# Changes to an antibody Fv directed at a YhcG N-terminal domain-containing protein

The target is a YhcG N-terminal domain-containing protein from Eubacteriales.

Target sequence: MADREVGFVVNDEYKAWIETIKSKIKHSQIKASVKVNYEMLDLYWDIGRDIVAKQKHAKWGDAFLTTMSRDLKKTFPNMSGFSVQNLKSIRYWYRFYNSDENGLQAVSQFAV

Starting Fv, with each chain numbered sequentially: VH: EVQLQESGPSLVKPSQTLSLTCSVTGDSITSSDWSWIRKFPGNKLEYMGYITSFGTTFYHPSLKSRISITRDTSKNQYYLQLNSVTTEDTATYYCASKRPYVWGAGTTVTVSS VL: DIVLTQSPATLSVTPGDSVSLSCRASQSVLQMLHWYQQKSHESPRLLIKYISQPQSGIPSRFSGSGSGTDFTLSINSVETEDFGMYFCQQGIKFPFTFGGGTKLEIK

A model of the two together, with the target as the first chain:
């Protein structure tokens, strides 16, 4: 049974788009570390960019982020950081950087 | 293994359009971000722009009025178009990927009468 | 745009020497500083990503260090295959930028 998000219906455009995000995650070489994982931060930056771009072009409301969170958690169950709240934070920080302000401070706020 | 190969003319006349193709093998162009980077005489590198796995483009501000990056997912190729070239566009042009971090061999383009 | 300044422009050395190449950024690039090698008639090759993380297959004599705005690529005991151009590149803010390069050449 497919779950439906309020205000968002999964379509072929979303299915194609989410597969590109999954591919980026698969191609990342994220290793266990007690230190900040900079490859994961770089990946999150790219995901935030892709969320902003897709939401603008597809005119999707925020409800797709719940579907996205579920898909990523299902595909990568051993990874953390794909909550709806974190996806919104990643998108916000990309928007903030793209406005040419305080990029260093925003990155320091992520716990990896 | 991902491999990239540039192709296109080696000589272009001023005011014409430079068109280059990057052919990608070993992975789908929907799996990464794909860039065009050029190296001028004198070893200066310039990141011209890129196209994301879903087709969104980002262009260097100095090129924005005359650059276009496009792709054809069925051919697994992406393209550079640079309009209104001058001799200052003479450079070696590279295509490159992110994840994996791979560059093509490069193609030298001379803009001359 | 973030300007990366590399020095020296040229290093002339004998194989076996150890060298350090400098890259300085006009503003902090956090950890998003990468090093490329380009030998004559070849495309650039990524050596070190995120300041200090070597790519698979890169000889252990290459190492990177630094933070914020000041970065160093070190080559311990230069070998003849190491001669060529070295570029730093920042990946934090588009347009991504490269340093002017350091040429490593035989003395």
């Amino acid at each position: 049974m497919a779950d439906r998000e309020v205000g968002f219906v999964v379509n072929d455009e979303y299915k194609a788009w989410i597969e590109t995000i999954k591919s980026k995650i698969k191609h990342s070489q994220i290793k266990a570390s007690v230190k900040v994982n900079y490859e994961m931060l770089d990946l999150y930056w790219d995901i935030g960019r892709d969320i902003v771009a897709k939401q603008k072009h597809a005119k999707w409301g925020d409800a797709f982020l719940t579907t996205m969170s579920r898909d990523l958690k299902k595909t990568f169950p051993n990874m953390s950081g794909f909550s709806v709240q974190n996806l919104k934070s990643i998108r916000y920080w990309y928007r903030f950087y793209n406005s040419d302000e305080n990029g260093l401070q925003a990155v320091s706020q992520f716990a990896v | 293994e991902v491999q990239l190969q540039e192709s296109g003319p080696s000589l272009v006349k001023p005011s014409q359009t430079l068109s280059l193709t990057c052919s990608v093998t070993g992975d789908s162009i929907t799996s990464s971000d794909w860039s065009w980077i050029r190296k001028f005489p004198g070893n200066k590198l310039e990141y011209m722009g890129y196209i994301t796995s879903f087709g969104t483009t980002f262009y260097h501000p100095s090129l924005k009025s005359r650059i276009s990056i496009t792709r054809d997912t069925s051919k697994n190729q992406y393209y550079l178009q640079l309009n209104s070239v001058t001799t200052e566009d003479t450079a070696t042009y590279y295509c490159a990927s992110k994840r994996p971090y791979v560059w093509g061999a490069g193609t030298t383009v001379t803009v001359s009468s | 745009d973030i300007v990366l300044t590399q020095s020296p422009a040229t290093l002339s050395v004998t194989p076996g020497d150890s060298v350090s190449l400098s890259c300085r950024a006009s503003q902090s690039v956090l950890q998003m500083l990468h090093w490329y090698q380009q030998k004559s008639h070849e495309s650039p090759r990524l050596l070190i990503k995120y300041i200090s993380q070597p790519q698979s297959g890169i000889p252990s004599r290459f190492s990177g260090s630094g933070s914020g705005t000041d970065f160093t690529l070190s080559i311990n005991s230069v070998e003849t295959e190491d001669f060529g151009m070295y570029f730093c590149q920042q990946g934090i803010k588009f347009p991504f930028t490269f340093g002017g390069g350091t040429k490593l050449e035989i003395k």

All structures and binding effects described here are computed predictions, and none has been measured.

## Light S to I at position 28

Light S28, in CDR-L1, only grazes target L104. With isoleucine there, the design is level by the score with the starting Fv, which remains the incumbent. I28 makes no lasting contact, so its larger hydrophobic side chain apparently finds nothing to bury.

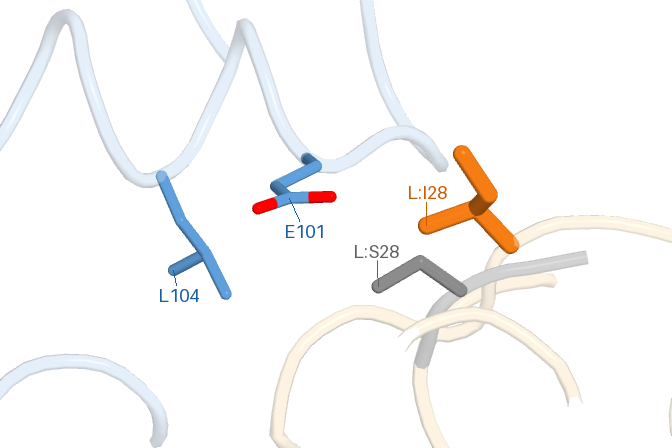
Light S to I at position 28, with the old side chain in gray, the new one in orange and target E101 and L104 in blue. These views use one predicted model apiece and draw its polar contacts as dashes; the text counts only contacts that most of the models share.

## Heavy S to G at position 31

Heavy S31, in CDR-H1, brushes target S23, K24 and H27. Removing its side chain makes no real difference to the score, and the incumbent stays. Glycine loses these faint contacts, which evidently contribute little in this pose.

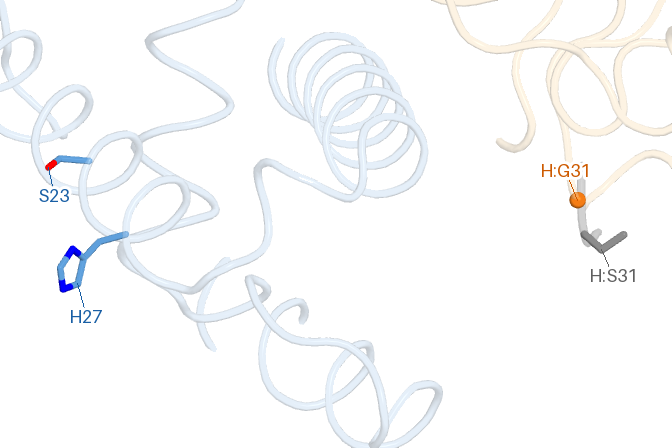
Heavy S to G at position 31, beside target S23 and H27.

## Heavy F to L at position 54

Heavy F54, in CDR-H2, rests against target A16, W17 and K54. The leucine design is inferior by the score and is dropped. No reliable binding pose emerges for it. Leucine is hydrophobic too, so what is missing is probably the broad, flat ring that can cover a tryptophan and the aliphatic stem of a lysine.

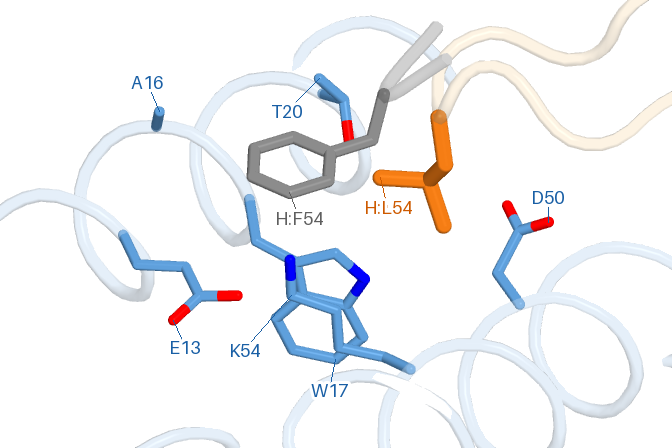
Heavy F to L at position 54, among target A16, W17, T20, D50 and K54.

## Light Q to I at position 31

Light Q31, in CDR-L1, lies against target Y38. The isoleucine design ties with the incumbent and is not adopted. I31 meets the same tyrosine, suggesting that this contact needs some side-chain surface but has no particular use for an amide.

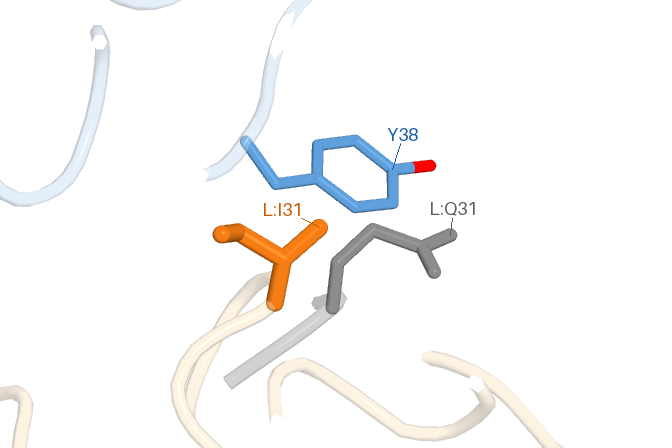
Light Q to I at position 31, next to target Y38.

## Heavy D to E at position 33, heavy Y to R at position 101 and light Y to K at position 50

Heavy D33 forms salt bridges with target K24 and R49, while sitting near the like charge of target D46. Heavy Y101 skims target D42. Light Y50 lies across target Y38, E39 and D42 and hydrogen-bonds to D42.

This design is far inferior by the score, cannot be placed with confidence, and is discarded. A longer acid may upset the salt bridges, or the two new positive charges may be poor substitutes for rings despite the acidic surface nearby. The effects cannot be separated.

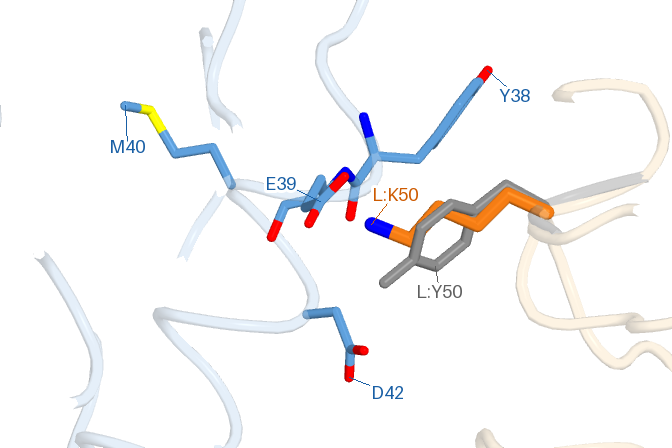
Light Y to K at position 50, overlaid on the earlier pose near target Y38, E39, M40 and D42.

## Heavy R to L at position 99

Heavy R99, in CDR-H3, runs along target H27, S28 and L43 and forms salt bridges with target D42 and D46. By the score, leucine is inferior, so arginine stays. The variant has no dependable pose. A hydrocarbon side chain cannot pair with the two aspartates, which likely accounts for the loss.

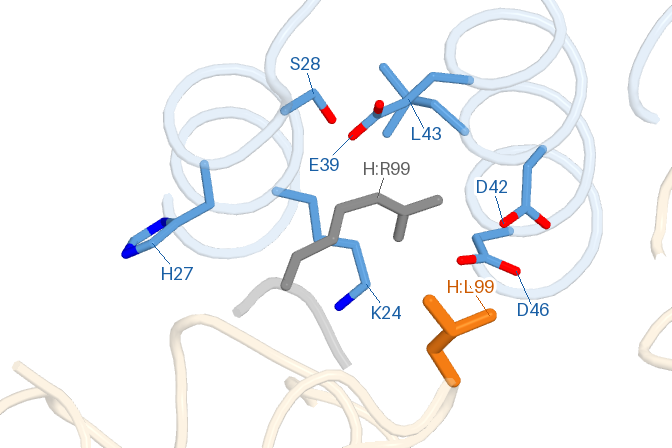
Heavy R to L at position 99, overlaid on the earlier pose near target H27, S28, D42, L43 and D46.

## Heavy K to Y at position 98

Heavy K98, in CDR-H3, also forms salt bridges with target D42 and D46. The tyrosine design is superior by the score and becomes the incumbent.

Y98 hydrogen-bonds to target D46 and R49. Neighboring heavy R99 settles against D42 and bonds to its backbone, leaving target S28 and L43. Light Q27 reaches target L104, while heavy D27 loses a hydrogen bond to target H27. One positive charge may be enough for the acidic pair, and a tyrosine hydroxyl, as both donor and acceptor, can engage an acid and an arginine alike.

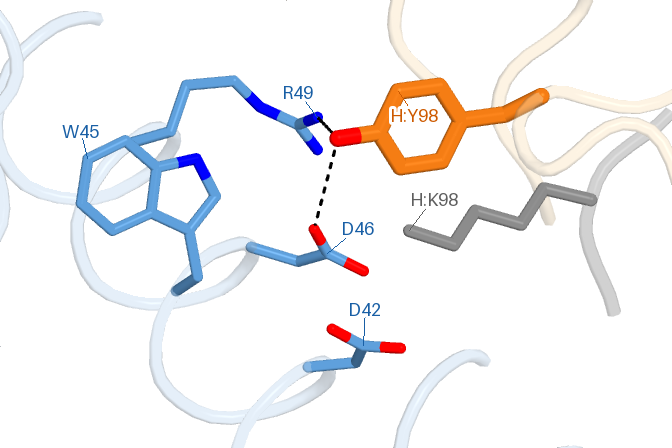
Heavy K to Y at position 98, among target D42, W45, D46 and R49.

## Heavy R to H at position 99

Heavy R99 now holds target D42 through both side chain and backbone, and still pairs with target D46. Histidine proves far inferior by the score and is rejected, with no convincing pose. It is shorter and mostly uncharged at neutral pH. Together with the leucine result, this points to a need for arginine's reach and positive charge.

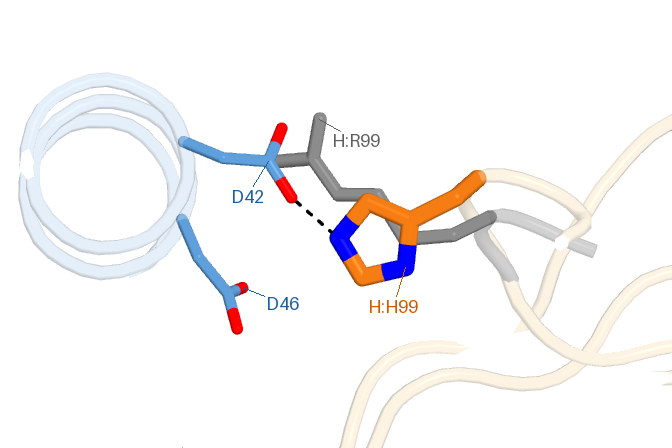
Heavy R to H at position 99, facing target D42 and D46.

## Heavy S to R at position 53, heavy Y to D at position 98 and light S to T at position 28

Heavy S53, in CDR-H2, touches target T20 and hydrogen-bonds to target K24. Heavy Y98 bonds to target D46 and R49, and light S28 grazes target L104.

The combination is far inferior by the score, and the incumbent is kept. Without a trustworthy pose the cause is uncertain. Repulsion is plausible at two sites, since heavy R53 would approach target K24 and heavy D98 would approach target D46.

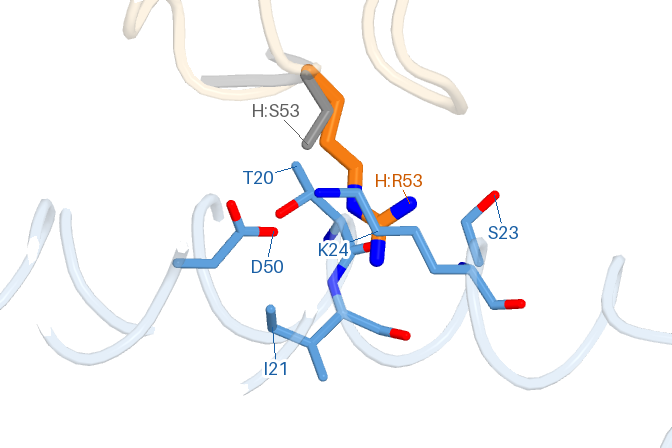
Heavy S to R at position 53, overlaid on the earlier pose near target T20, I21, S23, K24 and D50.

## Heavy S to Q at position 32, heavy T to E at position 52 and light S to M at position 28

Heavy S32 has no persistent contact, heavy T52 leans on target R49, and light S28 lies at the edge of target L104. By the score this design is far inferior, and it is set aside. Its placement on the target is unresolved. All three side chains grow, so crowding is possible, but the contacts do not identify a cause.

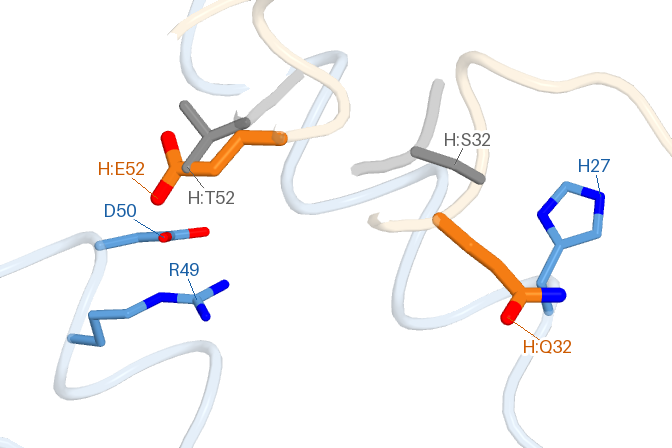
Heavy T to E at position 52 and S to Q at position 32, with target H27, R49 and D50.

## Heavy T to D at position 56

Heavy T56, in CDR-H2, sits against target A53. Aspartate leaves the score about where it was, and the incumbent stands. D56 hydrogen-bonds to target H57 instead, apparently trading one modest contact for another.

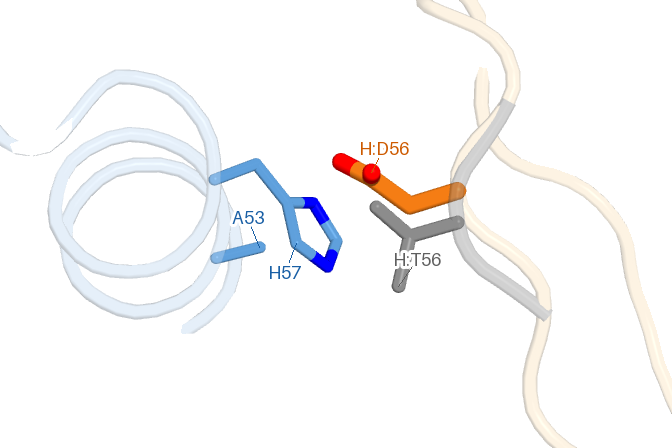
Heavy T to D at position 56, near target A53 and H57.

## Light I to L at position 92

Light I92, in CDR-L3, contacts target L104. The leucine design is comparable by the score and is not carried forward. L92 keeps that contact, so the position of the side-chain branch seems to matter little here.

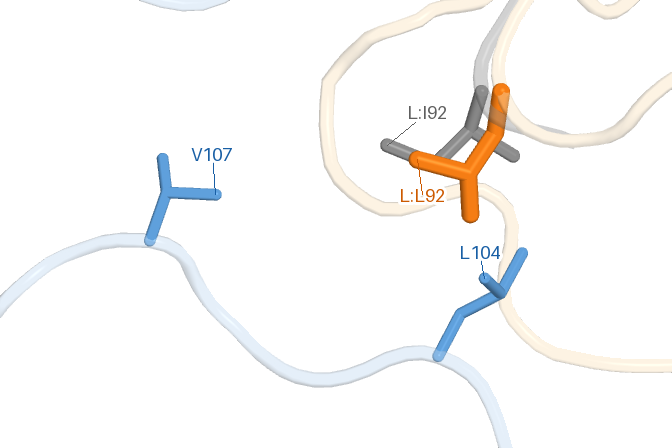
Light I to L at position 92, beside target L104 and V107.

## Light F to E at position 94

Light F94, in CDR-L3, has no stable contact with the target. With glutamate, the design is superior by the score and takes over as incumbent.

E94 lies against target Y94 and N98, hydrogen-bonding to the tyrosine and making a backbone hydrogen bond with N98. The pose shifts as well. Heavy S31 gains a bond to target S23, and heavy Y98 gives up its bond to target D46 to pack and bond with target W45. Heavy Y50 loses its bond to target R49, and heavy F58 leaves that residue. A carboxylate is a good acceptor for a tyrosine hydroxyl, though the predicted gain may belong partly to the wider rearrangement.

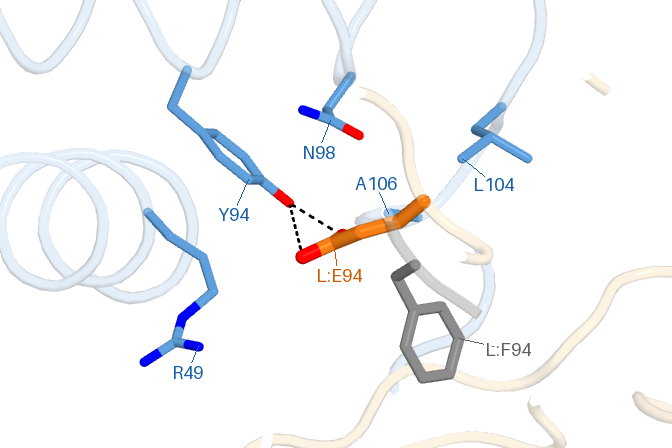
Light F to E at position 94, with target R49, Y94, N98, L104 and A106.

## Heavy S to F at position 53

Heavy S53 hydrogen-bonds to target K24. The phenylalanine design is inferior by the score, so serine is retained. F53 spreads over target T20, I21, K24 and D50, but the bond to K24 disappears, as does that between heavy S31 and target S23. Covering charged groups with a nonpolar ring may cost more than the added packing returns.

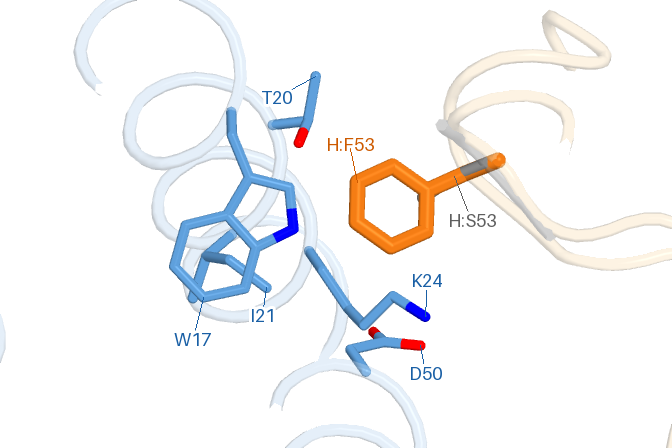
Heavy S to F at position 53, among target W17, T20, I21, K24 and D50.

## Light K to L at position 93

Light K93, in CDR-L3, makes only glancing contact with target Y97 and N98. Leucine is inferior by the score and is not kept. L93 does pack against Y97, so the contacts leave the result unexplained. Lysine's charge or its compatibility with solvent may matter.

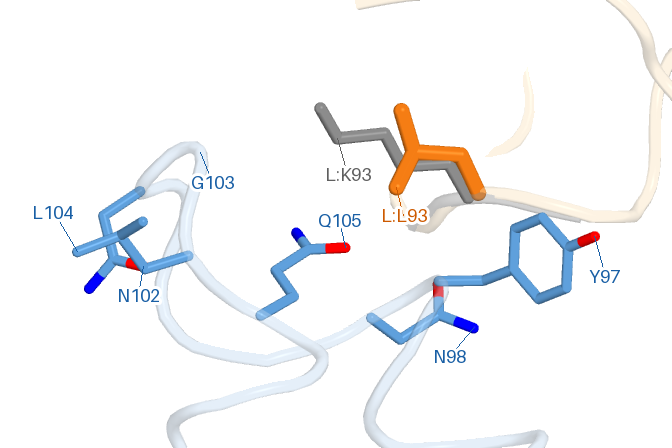
Light K to L at position 93, near target Y97, N98 and the loop from N102 to Q105.

## Heavy T to Y at position 56, light Q to N at position 53 and light G to S at position 91

Heavy T56 now scarcely reaches target A53 and H57. Light Q53, in CDR-L2, rests on target Y38, and light G91, in CDR-L3, brushes target W45. The design is superior by the score, and all three changes enter the incumbent.

Heavy Y56 hydrogen-bonds to target E13 and K54 and nestles among A53, K54, H57, L104, Q105 and A106. Heavy Y50 and T52 also meet target L104, and heavy T57 pairs backbone to backbone with target Q105. Heavy D33 escapes the like charge of target D50, while heavy S53 loses its bond to target K24 and heavy F54 leaves target A53. Light N53 and S91 keep their predecessors' contacts.

The tyrosine may help by bridging a target helix and loop, which the short aspartate did not do. No design tests it alone, however, so the gain belongs to the three changes together.

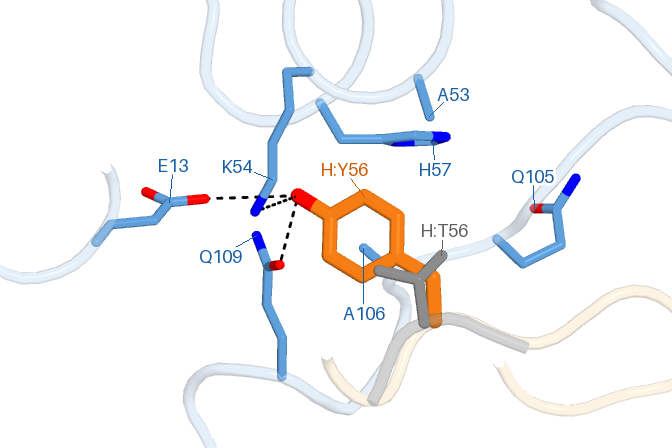
Heavy T to Y at position 56, among target E13, A53, K54, H57, Q105 and A106.

## Heavy S to T at position 32

Heavy S32, in CDR-H1, just reaches target K24. The threonine design is on a par with the incumbent, which stays. T32 touches K24 just as lightly, so the extra methyl seems to go unused.

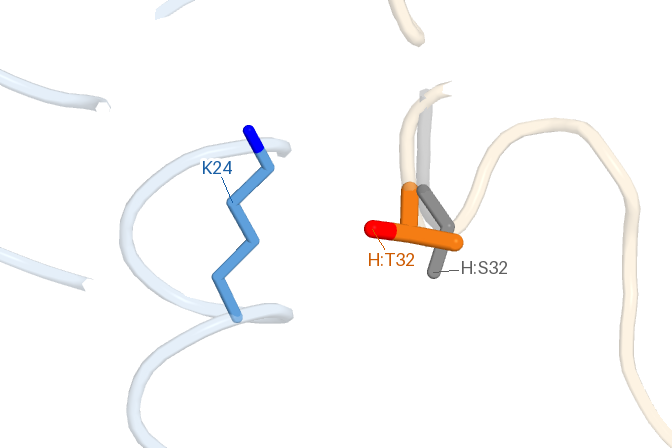
Heavy S to T at position 32, beside target K24.

## Heavy D to N at position 27, light L to Q at position 30 and light Y to L at position 50

Heavy D27 grazes target H27, and light L30 rests on target Y97. Light Y50 covers target Y38, L41 and D42 and hydrogen-bonds to D42. The score is essentially unchanged, and the incumbent is retained.

Heavy N27 remains marginal. Light Q30 keeps the packing and adds hydrogen bonds to target W93 and Y97, whereas light L50 contacts only target Y38. Heavy S53 exchanges target T20 for a bond to K24, and heavy Y56 loses target E13 and L104. Gains and losses may cancel, so none of these changes is shown to be neutral alone.

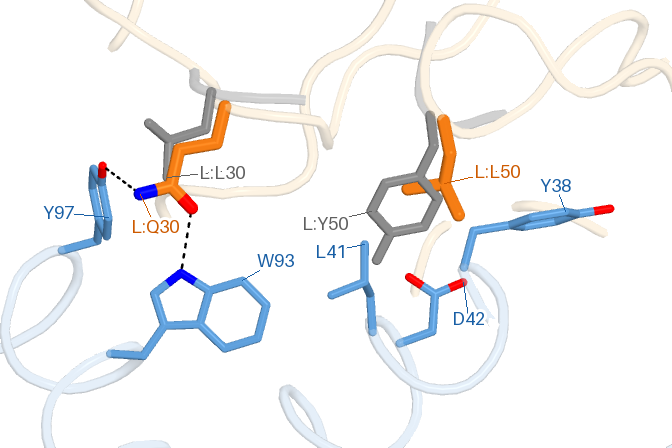
Light Y to L at position 50 and L to Q at position 30, with target Y38, L41, D42, W93 and Y97.

## The resulting Fv

The best design overall carries heavy K to Y at position 98 and T to Y at position 56, with light F to E at position 94, Q to N at position 53 and G to S at position 91. It is far superior to the starting Fv by the score, and its predicted interface is of moderate confidence.

Final sequences: VH: EVQLQESGPSLVKPSQTLSLTCSVTGDSITSSDWSWIRKFPGNKLEYMGYITSFGYTFYHPSLKSRISITRDTSKNQYYLQLNSVTTEDTATYYCASYRPYVWGAGTTVTVSS VL: DIVLTQSPATLSVTPGDSVSLSCRASQSVLQMLHWYQQKSHESPRLLIKYISNPQSGIPSRFSGSGSGTDFTLSINSVETEDFGMYFCQQSIKEPFTFGGGTKLEIK

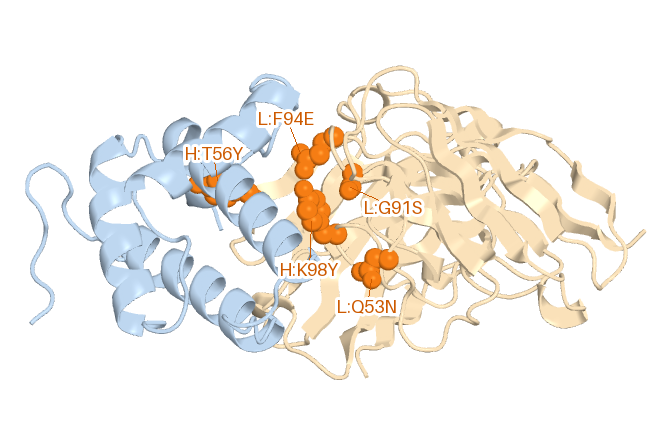
The whole final complex, with the target in pale blue, the binder in pale orange and the changed side chains as orange spheres.

## What the target asks of a binder

The predictions favor arginine at heavy 99 against target D42 and D46, with tyrosine beside it at heavy 98 against target W45 and R49. Heavy D33 supplies the opposite charge to target K24 and R49, though it was never varied alone.

In CDR-H2, they favor an aromatic ring at heavy 54 over target W17 and K54, and a small polar residue at heavy 53. Tyrosine at heavy 56 links the target helix around K54 to the loop at L104 to A106, with support only from a combined change.

On the light chain, they favor glutamate at 94, facing target Y94 and N98, and lysine over leucine at 93. Light Y50 contacts target Y38, L41 and D42, but can give way to leucine in at least one combination. The single changes at light 28, 31 and 92 and heavy 31 and 32 make little predicted difference.

The predictions argue against removing the charge at heavy 99, losing the ring at heavy 54, or adding hydrophobic side chains at heavy 53 and light 93 merely for more packing. With less certainty, they also discourage placing a charge beside a like charge on the target.